User: An arginine on a loop of glutathione S-transferase 1 from Psyllidae lies against a nanobody in a predicted complex. What surrounds it?

The target sequence is MGLILHEIIASPPVRAVKLCLTELGLEAEYKTCNLLAREQFSDEYLKLNPQHTVPTLEDGDLIVWDSHAINAYLVSAYGKNDALYPKDPKVRALVDQRLHFDSGVLFSALRNIGLKIFFKNEKEIPEEDKLRAREALDFAEKFLQGRKFITGDTYNIADFSIYTTASALVALVPGLEKYPNLAKYFDLCKSSFKGISHDEEGLQAFKGLVQQKLSGK

The starting nanobody is QVQLQESGGGSVQAGGSLRLSCVASGSTSDIVPMDWYRQAPGKQRELVAGIIDEDDIIYGDFVKGRFTISRDNAKNTVYLQMDSLKPEDTAVYYCAAVVERRNPYVELYWGHGTQVTVSS

In silico complex, binder last:
Amino acid sequence: MGLILHEIIASPPVRAVKLCLTELGLEAEYKTCNLLAREQFSDEYLKLNPQHTVPTLEDGDLIVWDSHAINAYLVSAYGKNDALYPKDPKVRALVDQRLHFDSGVLFSALRNIGLKIFFKNEKEIPEEDKLRAREALDFAEKFLQGRKFITGDTYNIADFSIYTTASALVALVPGLEKYPNLAKYFDLCKSSFKGISHDEEGLQAFKGLVQQKLSGK
Amino acid sequence: QVQLQESGGGSVQAGGSLRLSCVASGSTSDIVPMDWYRQAPGKQRELVAGIIDEDDIIYGDFVKGRFTISRDNAKNTVYLQMDSLKPEDTAVYYCAAVVERRNPYVELYWGHGTQVTVSS
Repeated sequence: MGLILHEIIASPPVRAVKLCLTELGLEAEYKTCNLLAREQFSDEYLKLNPQHTVPTLEDGDLIVWDSHAINAYLVSAYGKNDALYPKDPKVRALVDQRLHFDSGVLFSALRNIGLKIFFKNEKEIPEEDKLRAREALDFAEKFLQGRKFITGDTYNIADFSIYTTASALVALVPGLEKYPNLAKYFDLCKSSFKGISHDEEGLQAFKGLVQQKLSGK
Repeated sequence: QVQLQESGGGSVQAGGSLRLSCVASGSTSDIVPMDWYRQAPGKQRELVAGIIDEDDIIYGDFVKGRFTISRDNAKNTVYLQMDSLKPEDTAVYYCAAVVERRNPYVELYWGHGTQVTVSS
């Protein structure tokens, strides 16, 4: 299997792809792209991914980025069944809706804060950005009302994305204990995902980088 | 749009010094990191130095303390002081700016480059 994943351990969308790879029983060669060293801006990486982001997946002559597209591809190409990205149009519509919510609302809020901390060296998160994060989590909380996982009773690639983004947001923005459905959801994902031990390493790496930046260390 | 203009390149003997400047113009309030890259003939472009502020500076491994990056935000200018130059430092040096965009991406802008030639 010739899968290559360009990655950095702390990245929430990278965590989502690693969760999917483990769930499918797939192995990939990991090539670290050190964002702190500007490796995403090298000529070589820009030819691979002109948006200069991780994760980027290579599968033979296919190069694809955006973790949502990567995970949809991985399930479609290598899944033994469709459980992680169901083909039933009504179920798939909900999965796709949640993936687009992650891209446009939830991860957007996380990335906006991350740009300020890591690229602008801001030492405090502005209140406006905290409010955007809370608004995004308010929606995730509502989506979980009456559901075990983000689309229903079983998890799929939408959960890999929502869980990894939301857990990073909660770690970043204090005072999010008011979300009881999200708290139950985190516990359920931790007990359900096959790749959770590796994912916890990624979350702790993210927390460490944030702490280092905000404390000036 | 951001526009970047490098200056200060030229020819120098090995062991000499050059000071490169890069002036940013246009919509400069959204520029965050400003970096120097270089590309020698037949080689890939590589990071020389990058700066966000005085507390967040990175250098390529080959620099080994010979180059110093600095930034004057009032002039929208980044500088690269290059000392103890070697023939292998011969390259086109490019200024790059990472510009913050709304939700949720950055855009990379390049200058036109300035030639540095170090003769033995």

Reply: Numbering sequentially along each chain, that is target Arg38, which forms a salt bridge with binder Asp35. Target Phe41, Leu115 and Phe119 meet nonpolar side chains from the binder's CDR loops, while target Asn121 hydrogen-bonds to CDR2 aspartates. All structures and binding outcomes here are computational estimates, with none measured.

User: Does I52N+I58L improve affinity?

Reply: No, predicted affinity drops. In CDR2, Ile52 rests against target Phe119, Lys120 and Asn121, and Ile58 against target Ala37 and Arg38. The variant has no reliable pose, so its contacts are unknown, but polar asparagine may be a poor partner for the phenyl ring.

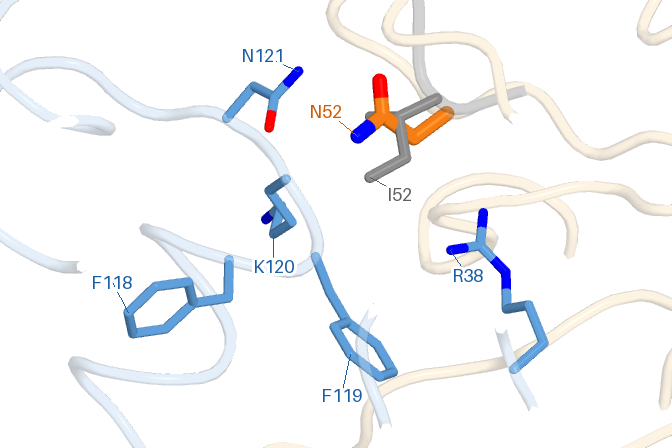
I52N is overlaid on the starting pose, with the old side chain gray, the new one orange, and target Arg38, Phe119, Lys120 and Asn121 blue. Throughout, dashed lines are the polar contacts of just the one model drawn; the text goes by what most predictions agree on, which may be fewer bonds.

User: Is binding diminished in the G50D+D53V design?

Reply: Yes, it is predicted to weaken, and the binder's placement becomes uncertain. In CDR2, valine cannot make Asp53's side-chain hydrogen bond to target Asn121. Gly50 only grazes target Arg38, and an aspartate there may lack room despite its complementary charge.

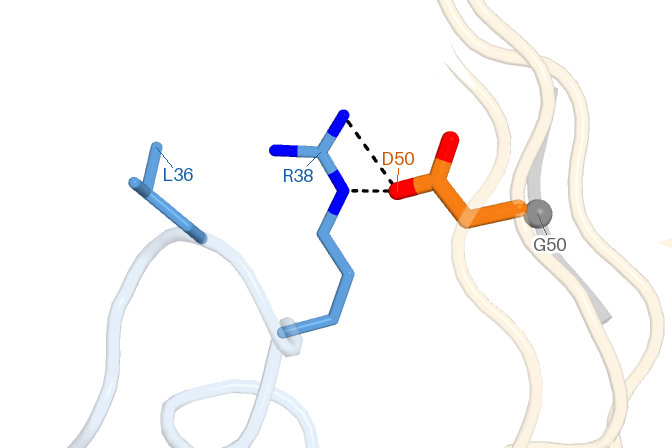
G50D is shown with target Leu36 and Arg38.

User: What's the likely effect of G50A+I52P+Y105L?

Reply: Likely a loss in binding, with no dependable pose. Binder Gly50 and CDR3's Tyr105 start with only glancing contacts, to target Arg38 and Arg111 respectively. Proline replaces the well-packed Ile52 and could distort CDR2, though its share of the loss is not isolated.

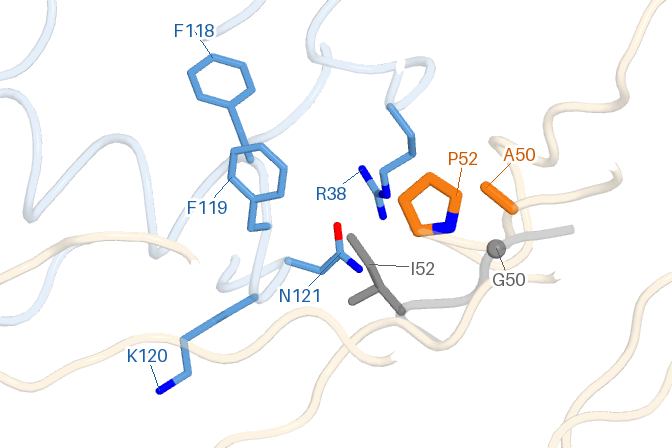
I52P and G50A are shown with target Arg38, Phe119, Lys120 and Asn121.

User: Could you tell me whether D35Y+I52P improves affinity?

Reply: Computed affinity falls, and the model cannot place the binder with confidence. Besides putting proline in CDR2, this design removes the CDR1 charge that pairs with target Arg38. Either substitution could be responsible.

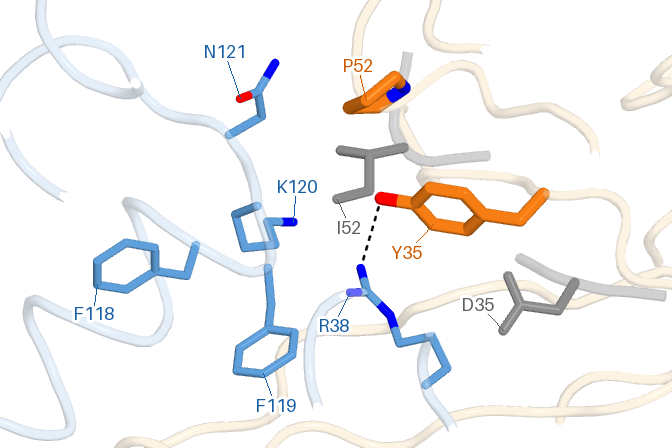
I52P and D35Y appear beside target Arg38, Phe119, Lys120 and Asn121.

User: Does V32S+I52F+N103M weaken binding?

Reply: Yes, in the prediction, which gives no trustworthy pose. CDR1's Val32 and CDR2's Ile52 both lie against target Phe119 and Lys120, where serine may offer too little nonpolar surface and phenylalanine too much bulk. Asn103 in CDR3 has no consistent contact to lose.

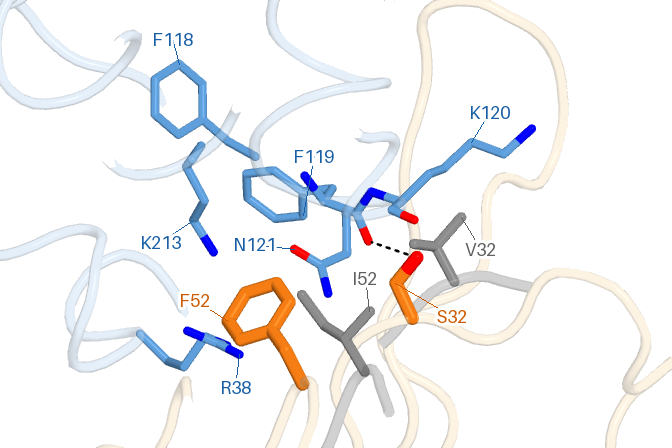
I52F and V32S are shown with target Phe118, Phe119, Lys120 and Asn121.

User: What should I expect from D35A+P104G?

Reply: Binding is expected to decline, and the pose is unresolved. Alanine removes the salt bridge to target Arg38. In CDR3, Pro104 sits against target Ser108 and makes a backbone hydrogen bond with Arg111, and glycine might loosen that stretch. The starting design remains the template.

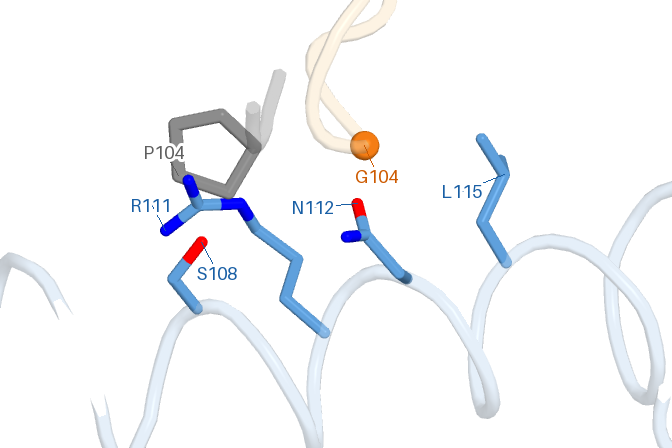
P104G is shown with target Ser108, Arg111, Asn112 and Leu115.

User: Does N103G+P104A raise affinity?

Reply: Yes, predicted affinity improves, and this becomes the template. Binder Ala104 trades proline's contacts for packing against target Arg111, Asn112 and Leu115, while Gly103 brushes Arg111. Binder Tyr105 now lies against Arg111 too, and framework Gln44 meets target Glu44. Together, the smaller residues may let CDR3 settle along the helix.

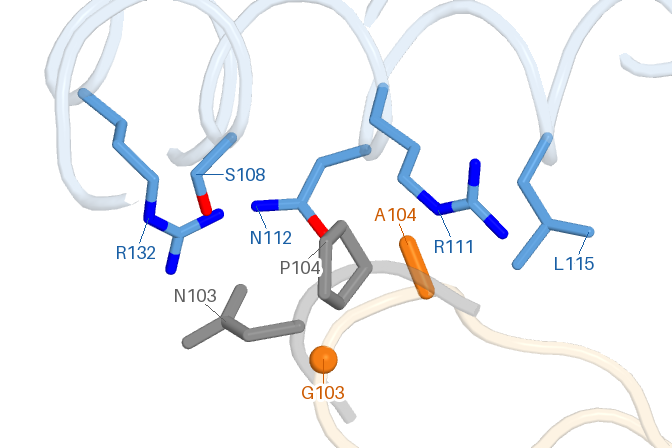
P104A and N103G appear with target Ser108, Arg111, Asn112 and Leu115.

User: Is binding diminished with I58L+R101L?

Reply: No, modelled binding is enhanced, and both substitutions carry forward. CDR2's Leu58 keeps the contact with target Ala37 but gives up Arg38, and CDR3 position 101 has no lasting contact before or after. Elsewhere, binder Val98 reaches target Phe119 and binder Glu107 hydrogen-bonds to target His52, while the framework Gln44 contact disappears. The benefit may therefore be indirect, through a shift in CDR3.

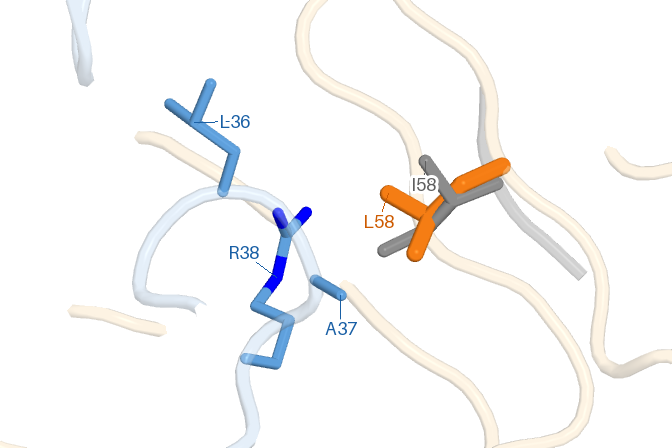
I58L is shown with target Leu36, Ala37 and Arg38.

User: What's the likely effect of D53N+D55Y?

Reply: A loss in binding is predicted. CDR2 position 53 goes from hydrogen-bonding with target Asn121 to hardly reaching it, and position 55 swaps a faint Asn121 contact for packing against target Lys217. That packing apparently cannot make up for losing the bond, or the negative charges near the target's lysines.

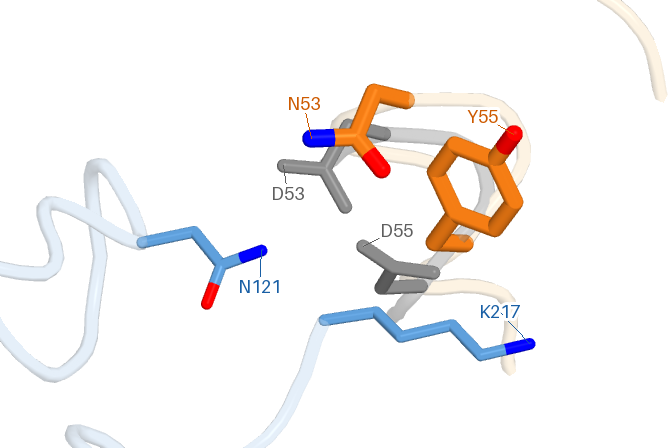
D55Y and D53N appear with target Asn121 and Lys217.

User: Does D53H+Y105R improve affinity?

Reply: No, computed affinity drops sharply. Binder His53 keeps a hydrogen bond to target Asn121 and adds packing. The template's Tyr105 both packs against and hydrogen-bonds to target Arg111, whereas Arg105 scarcely meets it. Repulsion between the arginines is plausible, although losing Asp53's charge may contribute.

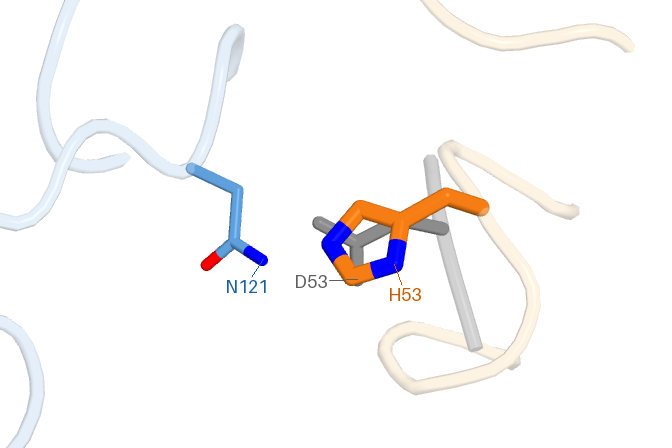
D53H is shown with target Asn121.

User: Is binding reduced in the V32I+D55N design?

Reply: No, predicted binding is about the same, so the template stays. CDR1's larger Ile32 adds target Leu115 to its Phe119 and Lys120 contacts, but neighbouring binder Pro33 loses Phe119. In CDR2, Asn55 gives up only a marginal touch on target Asn121. These changes may cancel out.

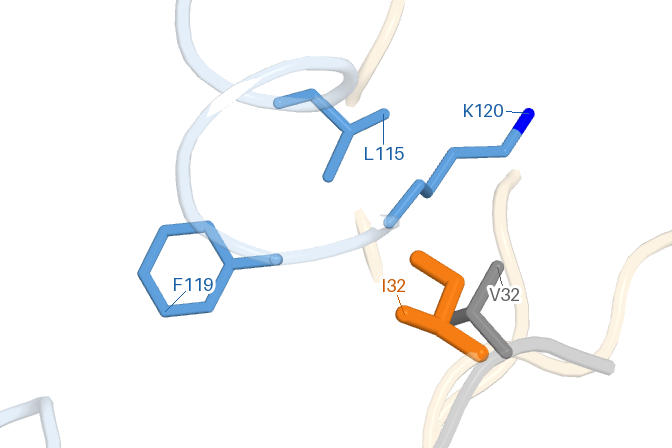
V32I appears with target Leu115, Phe119 and Lys120.

User: What is P33A+V98L+E107D likely to do?

Reply: A gain in binding is predicted, making this the template. CDR3's Leu98 retains target Phe41 and Phe119, and the shorter Asp107 keeps the hydrogen bond to target His52. CDR1's Ala33 largely gives up proline's packing against target Arg38 and Phe119. Leucine may fit the two rings better, but the contacts alone do not explain the gain.

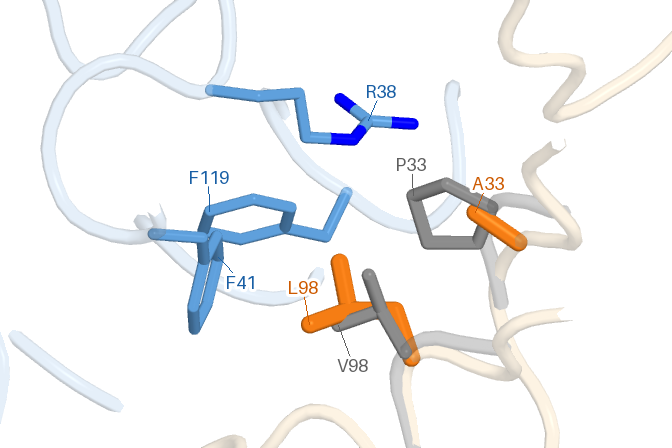
V98L and P33A are shown with target Arg38, Phe41 and Phe119.

User: Can you tell me whether L98W+Y105E improves affinity?

Reply: Predicted affinity falls steeply. Binder Trp98 keeps both target phenylalanines and adds Arg38, but binder Val32 loses Phe119, which suggests crowding. Binder Glu105 forms a salt bridge with target Arg111 in place of tyrosine's packing and hydrogen bond. An opposite charge may not replace what the ring provides, though the two substitutions cannot be separated.

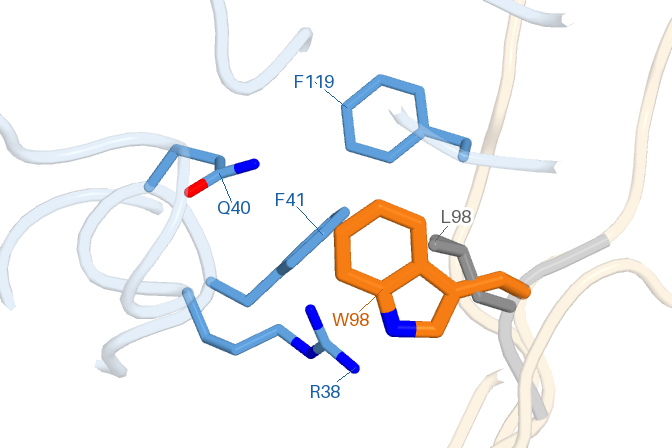
L98W appears with target Arg38, Gln40, Phe41 and Phe119.

User: Is binding diminished with D35T+G103D+Y105L?

Reply: Yes, modelled binding is diminished. Binder Thr35 loses the salt bridge to target Arg38. At target Arg111, binder Leu105 still packs but lacks tyrosine's hydrogen bond, while Asp103 preserves the backbone bond that glycine makes in the template. In the framework, Arg45 loses its salt bridge to target Asp43, and Leu47 its contact with Arg38. The missing polar interactions probably contribute.

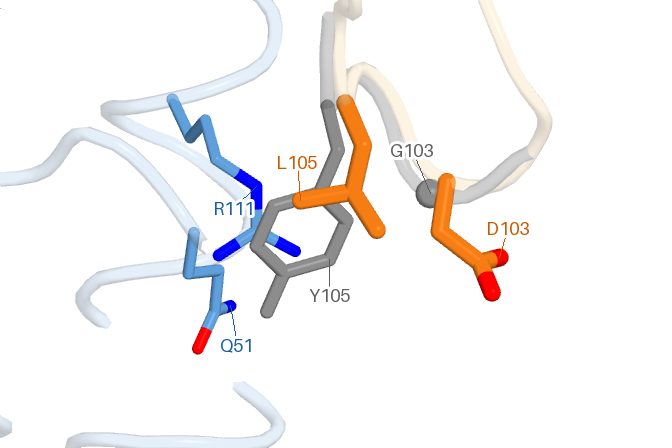
Y105L and G103D are shown with target Gln51 and Arg111.

User: What's the likely effect of D35I+L108R?

Reply: A large loss in binding is predicted, with no credible pose to inspect. Isoleucine cannot form the salt bridge with target Arg38, and arginine puts a charge where CDR3's Leu108 lies against target Phe41. Both are plausible mismatches.

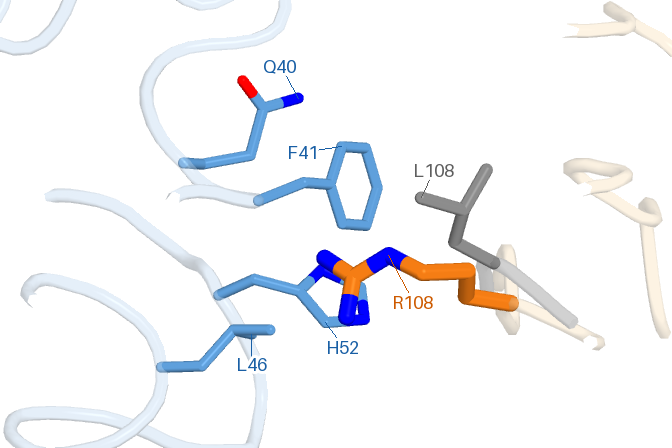
L108R is overlaid on the template's pose with target Gln40, Phe41, Leu46 and His52.

User: Which design comes out best overall?

Reply: The one carrying P33A+I58L+V98L+R101L+N103G+P104A+E107D, which has a confidently modelled interface and is predicted to bind far better than the start.

Its sequence is QVQLQESGGGSVQAGGSLRLSCVASGSTSDIVAMDWYRQAPGKQRELVAGIIDEDDILYGDFVKGRFTISRDNAKNTVYLQMDSLKPEDTAVYYCAALVELRGAYVDLYWGHGTQVTVSS

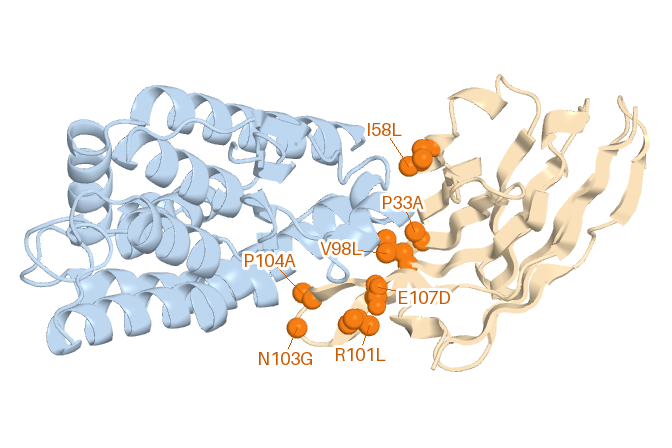
The final complex shows the target in pale blue and the binder in pale orange, with side chains that differ from the start as orange spheres.

User: What does this target want from a binder?

Reply: The predictions favor medium-sized aliphatic side chains around target Phe41 and Phe119, supplied by binder Val32, Ile52, Leu98 and Leu108. Around these they favor acidic binder residues: Asp35 for target Arg38, Asp53 and Asp56 for Asn121, Asp56 also for Lys213, Glu100 for Lys120, and Asp107 for His52. Framework Arg45 pairs with target Asp43. Along the helix bearing target Arg111, they favor small residues at binder positions 103 and 104, followed by a tyrosine that can both pack and hydrogen-bond.

They disfavor designs that replace binder Asp35, Ile52 or Asp53, put tryptophan at 98, or place a charge at 105 or 108. Every design combines substitutions, so these preferences for individual positions remain inferences.